The target is UPF0235 protein HYPDE_39368, from Pseudomonadota.

Target sequence: MSDVRDGAFPERKPWRHGAACVIAHFRLTPKSSKDAVEGVTSTSDGPAFQARVRAVPEHGAANEALEELVARWLNLPKRSVSLASGGKSRLKALRIAGEPEALDRLLQMKINEFQR

Starting binder sequence: SYLAEADRRIDRLQAELRRQVTPEGVRELRRLAREIRRAARERRDLTEDQRAELRYRYRETRRFARTGARLLAAQ

Here is the predicted structure of the unmutated complex.
Amino acid sequence: MSDVRDGAFPERKPWRHGAACVIAHFRLTPKSSKDAVEGVTSTSDGPAFQARVRAVPEHGAANEALEELVARWLNLPKRSVSLASGGKSRLKALRIAGEPEALDRLLQMKINEFQR
Amino acid sequence: SYLAEADRRIDRLQAELRRQVTPEGVRELRRLAREIRRAARERRDLTEDQRAELRYRYRETRRFARTGARLLAAQ
Repeated sequence: MSDVRDGAFPERKPWRHGAACVIAHFRLTPKSSKDAVEGVTSTSDGPAFQARVRAVPEHGAANEALEELVARWLNLPKRSVSLASGGKSRLKALRIAGEPEALDRLLQMKINEFQR
Repeated sequence: SYLAEADRRIDRLQAELRRQVTPEGVRELRRLAREIRRAARERRDLTEDQRAELRYRYRETRRFARTGARLLAAQ
């Protein structure tokens, strides 16, 4: 976390840059009492945002709810957010379209908000 | 899919290098980067967006490997 030496690898984040997007990782808990993104958790694939949705886990309903939740959470158009991988898994990768450096700042701001 | 599998392979090798930088790990990550570049050029089952994504992953992976090589030289 605090290694400041020259040449150090960048810290792991729950997202990475893509071409005109970021790919962000979520651990999804469906059939929950609320729709919320609640923090960052460790998963077998690295860090991921912890998300809960009310939707049931069947046939894409939870995936669609997650896409809508994330768009709302980031104040972005619904069409900007789509599932990149993890259709039947609780470990999801979402593609968030936009300028990567701007999305970096947005996502870092959201991480900082979890500490309030 | 090929993109998802490539990402899993990259993530595994990068995690190993973050834990311990080795010449073997850097070489392996460089081989993977070249494989991805070739796939972006040659696979016929990719959309243009997918090709752009693979080219981006190639460049990012190559930069990570260069960082690994610099850390080795500093040892």

All structures and outcomes here are computed rather than measured, with each effect found by comparing predicted interfaces.

Problem: The starting binder is the first template, the running best against which each design is compared. Its Asp11, in helix 1, has no steady contact with the target. What does p.Asp11Asn do?

Solution: The design scores above the template and takes its place. Asn11 has no steady contact either, but the pose shifts and binder Glu53 gains a salt bridge with target Arg16, so the benefit may be indirect.

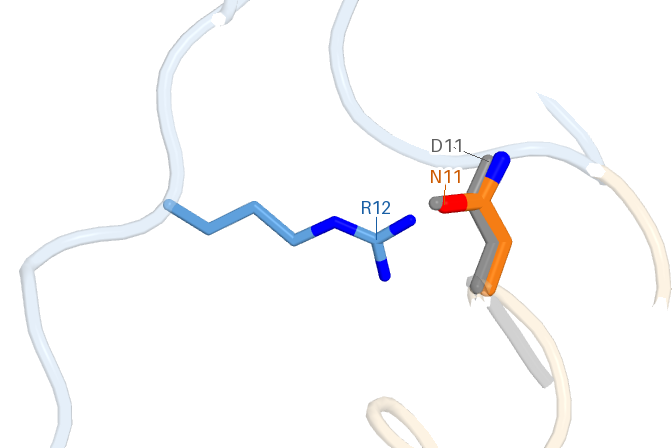
Binder p.Asp11Asn near target Arg12, with the old side chain gray, the new one orange and the target blue. These views use one predicted model apiece and draw its polar contacts as dashes; the text counts only contacts that most of the models share.

Problem: Binder Asp7, in helix 1, forms a salt bridge with target Arg16. How does p.Asp7Leu fare?

Solution: Computed binding falls sharply, and no reliable pose emerges. Leucine cannot pair with arginine's charge, which probably explains the loss.

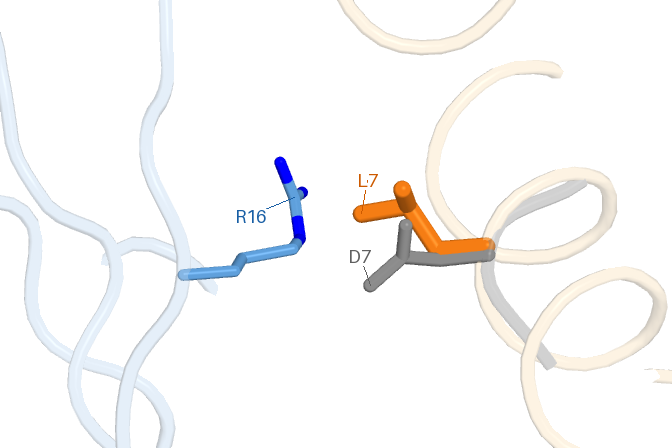
Binder p.Asp7Leu, overlaid on the earlier pose, with target Arg16.

Problem: Binder Arg18, in helix 1, lies against target Phe9 and Arg12, close to the latter's like charge, and hydrogen-bonds to the Pro10 backbone. What follows from p.Arg18Lys?

Solution: This design scores far below the template and cannot be placed with confidence. Lysine keeps the charge, so arginine's reach and flat, hydrogen-bonding tip may be what matters.

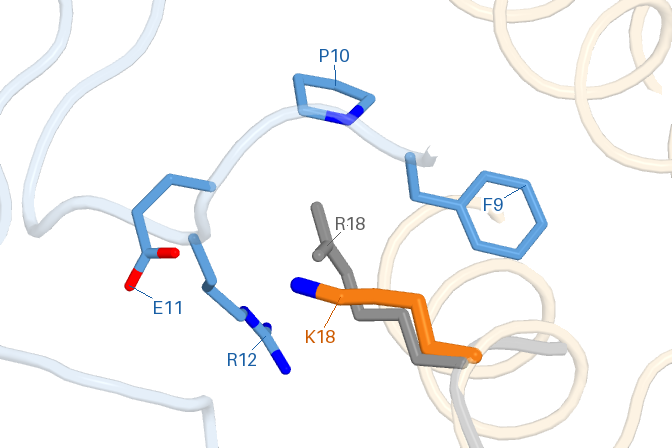
Binder p.Arg18Lys, overlaid on the earlier pose, with target Phe9 to Arg12.

Problem: Binder Glu60, in helix 3, only grazes target Arg16 and His17. What is the effect of p.Glu60Gln?

Solution: It is predicted to destabilize the complex greatly, leaving the pose uncertain. Such light contacts do not explain this, though negative charge may help near the target's arginines.

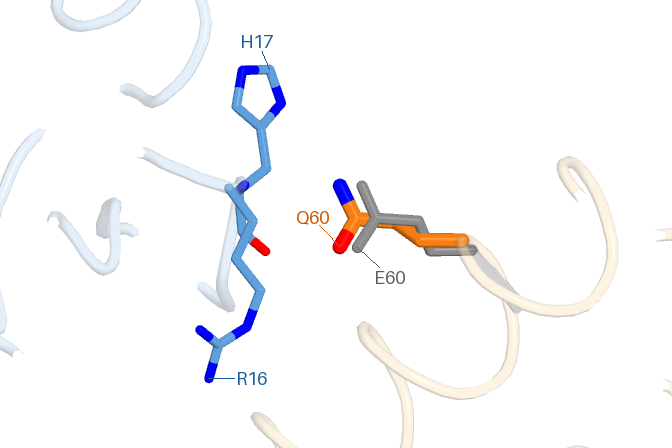
Binder p.Glu60Gln with target Arg16 and His17.

Problem: Binder Glu53, in helix 3, pairs with target Arg16, rests on Gly18 and hydrogen-bonds to the Ala19 backbone. What happens with p.Glu53Pro?

Solution: Computed binding goes far down, with no dependable pose. Proline gives up the polar side chain and probably distorts the helix.

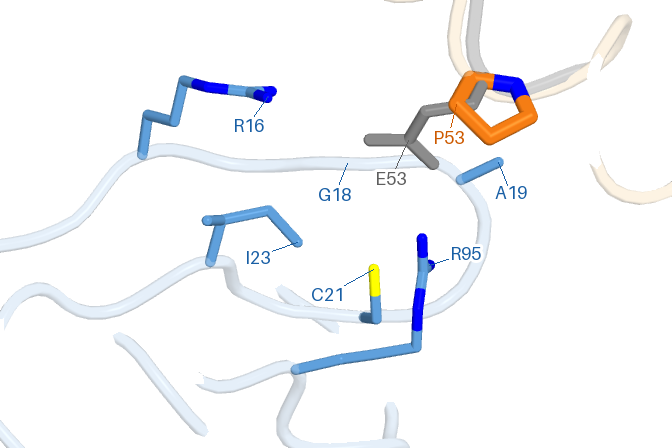
Binder p.Glu53Pro, overlaid on the earlier pose, with target residues including Arg16, Gly18 and Ala19.

Problem: Along helix 3 from binder Glu53, Arg57 presses against target Arg16 despite their like charges. What do p.Glu53Gln and p.Arg57Glu do together?

Solution: The pair is predicted to stabilize the complex and enters the template. In a shifted pose, Gln53 packs against target Arg16 and Ile23, while Glu57 forms salt bridges with Arg12 and Arg16. Binder Arg8 and Asp49 also pair with target Asp45 and Arg95, respectively. Relief of charge repulsion is a plausible cause, but neither replacement is tested alone.

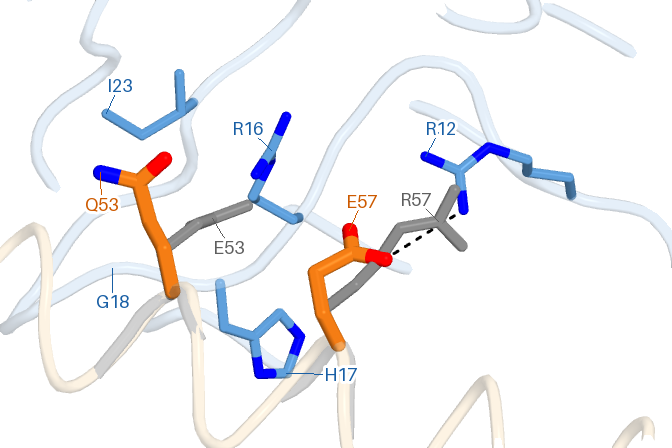
Binder p.Glu53Gln and p.Arg57Glu, with the old binder overlaid on the new pose, near target Arg12, Arg16 and Ile23.

Problem: Binder Arg18 now pairs with target Asp6 and still touches Phe9 and the Pro10 backbone, while binder Gln53 meets target Arg16 and Ile23. What comes of p.Arg18Ile with p.Gln53Phe?

Solution: The result scores far below the template and has no trustworthy pose. Both hydrophobic side chains lack hydrogen-bonding groups, and either could be responsible.

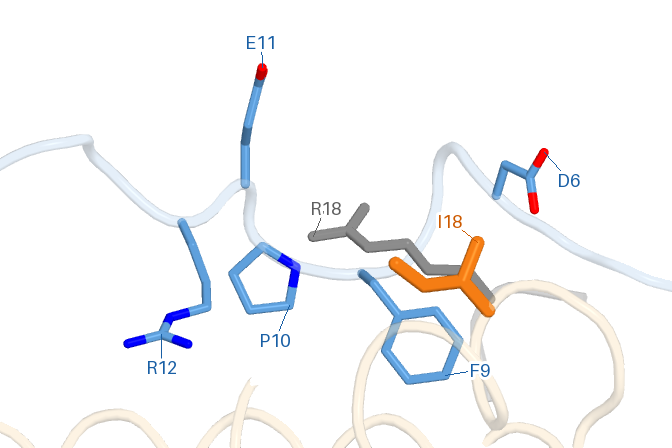
Binder p.Arg18Ile with target Asp6 and Phe9 to Arg12.

Problem: Binder Leu72, late in helix 3, makes no lasting target contact. What does p.Leu72Val change?

Solution: Computed binding stays about level, and the template is retained. Val72 also stays clear of the target, which likely explains the tolerance, although binder Leu71 loses contact with target Ala8.

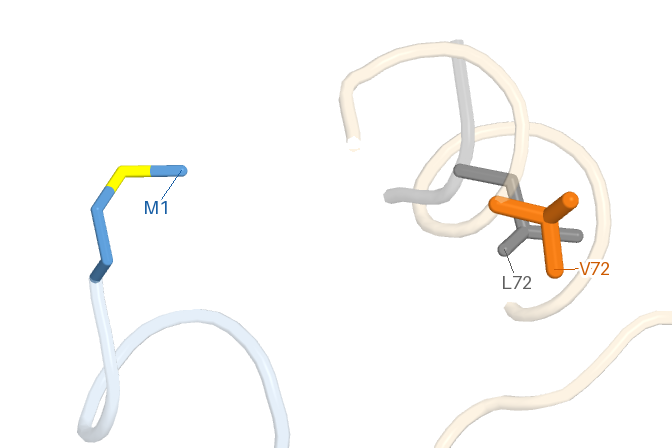
Binder p.Leu72Val with target Met1.

Problem: Binder Ile10, in helix 1, leans on target Arg12. How does p.Ile10Thr compare?

Solution: The two score about the same, so isoleucine stays. Thr10 hydrogen-bonds to target Arg12, perhaps making up for lost packing, including that of binder Glu57 against target Arg16.

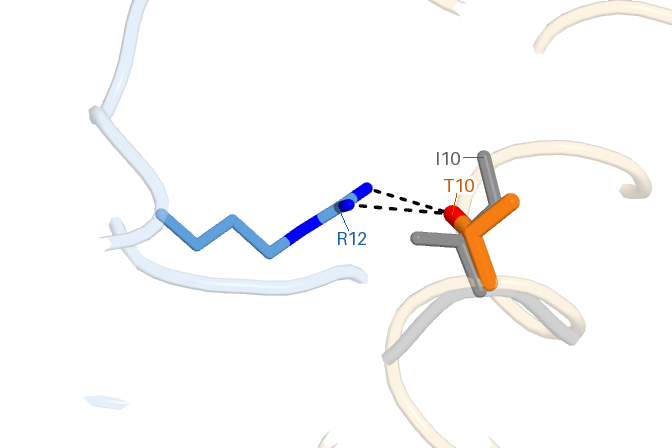
Binder p.Ile10Thr with target Arg12.

Problem: Binder Arg18 contacts target Asp6, Phe9 and Pro10, and binder Gln53 contacts target Arg16 and Ile23. What about p.Arg18Asp with p.Gln53Leu?

Solution: Computed binding drops steeply, and the pose is unresolved. Aspartate is short and could repel target Asp6, though the leucine may contribute too.

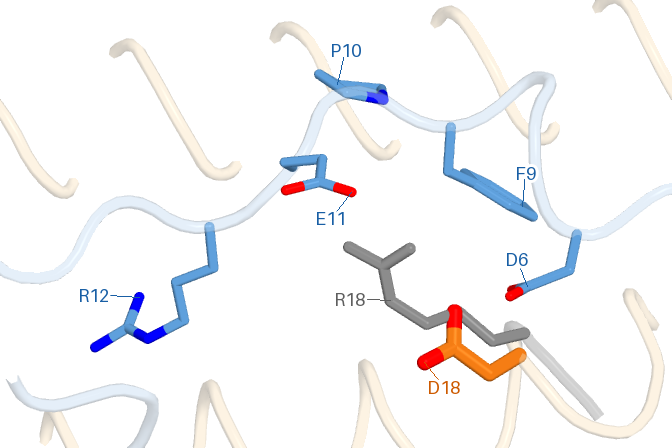
Binder p.Arg18Asp, overlaid on the earlier pose, with target Asp6 and Phe9 to Arg12.

Problem: Binder Gln14, in helix 1, just brushes target Arg12. What does p.Gln14Arg bring?

Solution: It is predicted to destabilize the complex substantially. Arg14 still hardly meets target Arg12, and binder Arg8 loses its salt bridge with target Asp45. Repulsion between Arg14 and Arg12 is a possible cause.

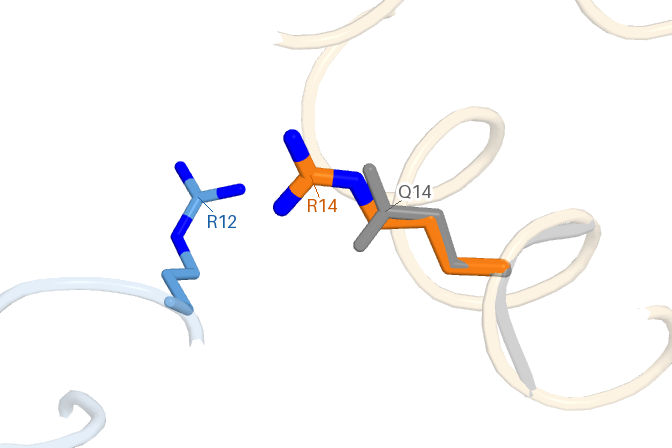
Binder p.Gln14Arg, with the old binder overlaid on the new pose, near target Arg12.

Problem: Binder Arg8, in helix 1, packs and forms a salt bridge with target Asp45. Where does p.Arg8His land?

Solution: It scores roughly even with the template and is not adopted. His8 hydrogen-bonds to the target Ser44 backbone, and binder Gln53 gains a hydrogen bond to target Arg16. The salt bridge appears replaceable.

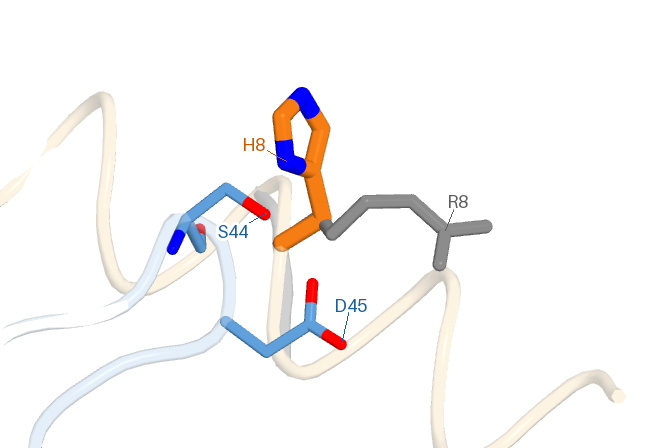
Binder p.Arg8His with target Ser44 and Asp45.

Problem: Binder Val21, in a loop, rests on target Phe9, and binder Glu57 pairs with target Arg12 and Arg16. What results from p.Val21Tyr with p.Glu57Gln?

Solution: Computed binding goes down. Tyr21 reaches target Arg5 as well as Phe9, while Gln57 still lies against Arg16 but loses both salt bridges. The ring may be too bulky, but the two effects cannot be separated.

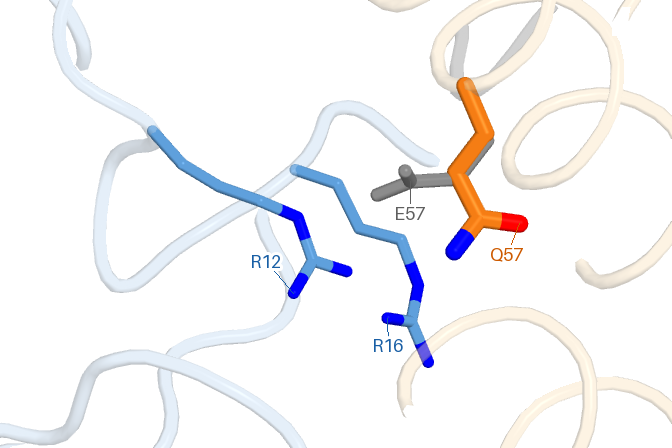
Binder p.Glu57Gln with target Arg12 and Arg16.

Problem: Binder Tyr56, in helix 3, covers target Arg16 and His17. How does p.Tyr56Gln turn out?

Solution: The design scores far below the template, without a convincing pose. Glutamine probably cannot supply the broad surface that tyrosine lays against this target strand.

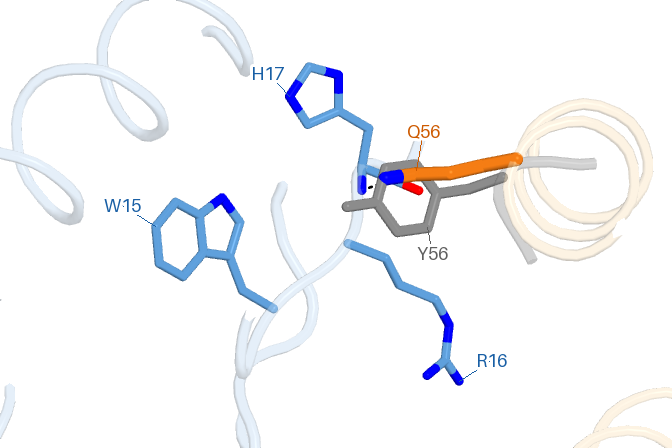
Binder p.Tyr56Gln with target Trp15, Arg16 and His17.

Problem: Binder Tyr56 lies on target Arg16 and His17, while the terminal Gln75 has no steady partner. What do p.Tyr56His and p.Gln75Val do?

Solution: Together they are predicted to destabilize the complex severely, and no firm pose is found. The smaller, more polar ring at 56 is the likelier cause, though it is not tested alone.

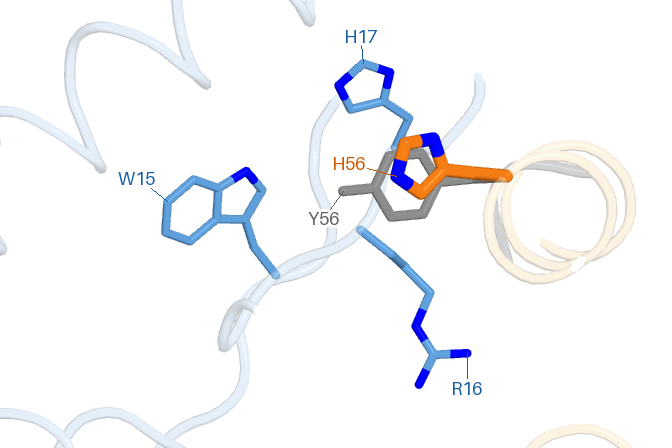
Binder p.Tyr56His, overlaid on the earlier pose, with target Trp15, Arg16 and His17.

Problem: Binder Gln14 skims target Arg12, and binder Thr67, in helix 3, sits against target Ala8 and Phe9. What is the outcome of p.Gln14Thr with p.Thr67Ile?

Solution: Computed binding rises greatly, and this design becomes the template. Thr14 packs against target Phe9 and Arg12, and Ile67 against Pro10. Binder Asn11 gains a hydrogen bond to the target Asp45 backbone, while binder Arg8 loses its salt bridge and Arg18 its bond to target Pro10. The branched side chains may fit this partly hydrophobic loop more snugly, but neither can be credited alone.

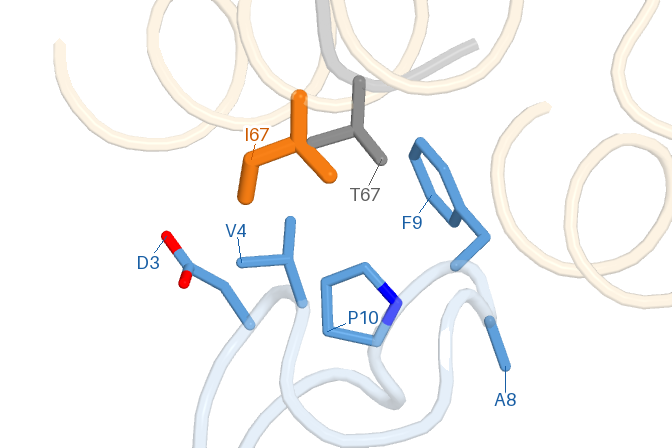
Binder p.Thr67Ile with target residues including Ala8, Phe9 and Pro10.

Problem: Binder Val21 still touches target Phe9 from its loop. What does p.Val21Phe do?

Solution: It scores far below the template, with no credible pose. Taken with the earlier tyrosine design, this suggests there is little room for a ring here.

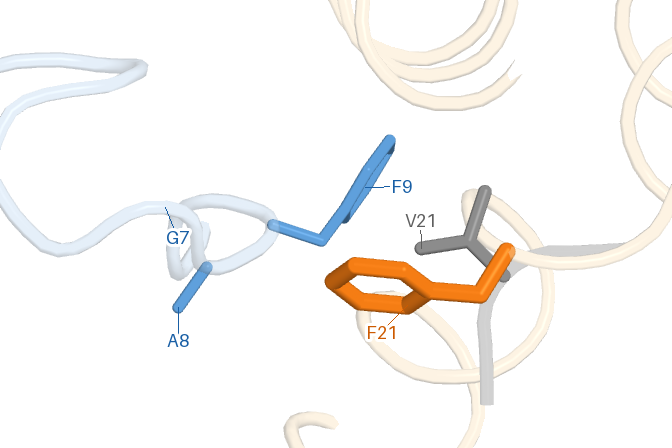
Binder p.Val21Phe, overlaid on the earlier pose, with target Gly7, Ala8 and Phe9.

Problem: Binder Glu57 holds salt bridges with target Arg12 and Arg16. What follows from p.Glu57Met?

Solution: The replacement is predicted to stabilize the complex and joins the template. Met57 packs along target Arg16, which gains a hydrogen bond from binder Gln53. Binder Asp7 pairs with both target arginines and Glu60 with Arg12, so position 57 may serve better as a nonpolar surface than as another charge.

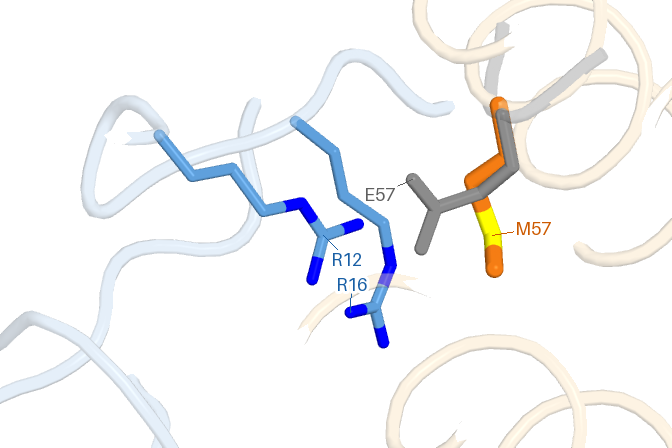
Binder p.Glu57Met with target Arg12 and Arg16.

Problem: Binder Tyr56 packs against target Arg16 and His17, and binder Leu71, in helix 3, against target Gly7 and Phe9. How does p.Tyr56Gln fare alongside p.Leu71Met?

Solution: Computed binding goes down a long way, so the template stands. Gln56 keeps only target His17, while Met71 touches target Ala8 and Phe9. Glutamine at 56 was costly by itself earlier, making it the likelier cause.

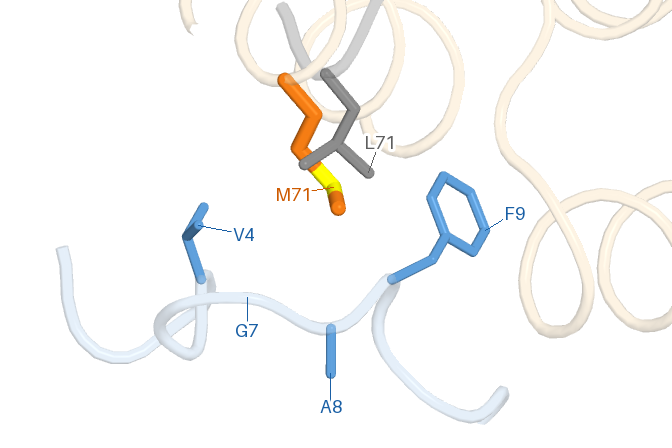
Binder p.Leu71Met with target Val4, Gly7, Ala8 and Phe9.

The best design carries p.Asp11Asn, p.Gln14Thr, p.Glu53Gln, p.Arg57Met and p.Thr67Ile. It scores far above the starting binder, and its interface is predicted with confidence.

Final binder sequence: SYLAEADRRINRLTAELRRQVTPEGVRELRRLAREIRRAARERRDLTEDQRAQLRYMYRETRRFARIGARLLAAQ

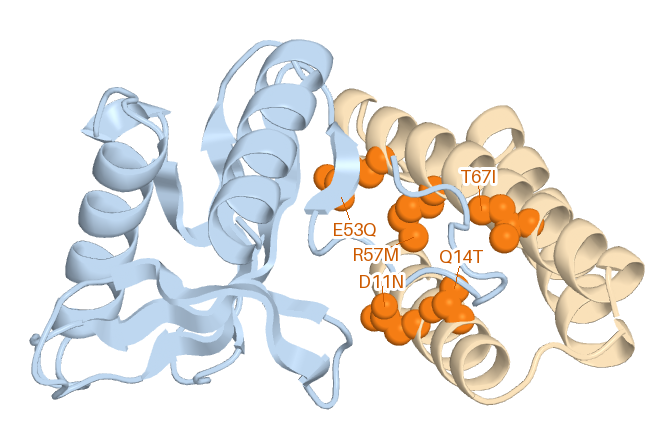
The final complex, with the target pale blue, the binder pale orange and side chains that differ from the start as orange spheres.

The predictions favor a binder that surrounds target Phe9 and Pro10 with close packing, here from Thr14, Leu17, Val21, Phe64, Ile67 and Leu71, with Arg18 hydrogen-bonding to the loop's backbone. For target Arg12 and Arg16, they favor acidic side chains at binder positions 7 and 60. Along the strand bearing Arg16 and His17, they favor a large aromatic ring at binder position 56, methionine at 57 and polar glutamine at 53. At the edges, binder Asn11 meets target Asp45, and binder Asp49 pairs with target Arg95.

Binder positions 8, 10 and 72 tolerate the replacements tried. The predictions disfavor positive charge at 14 and probably 57, rings at 21, proline at 53, and giving up Asp7, Arg18, Tyr56 or Glu60.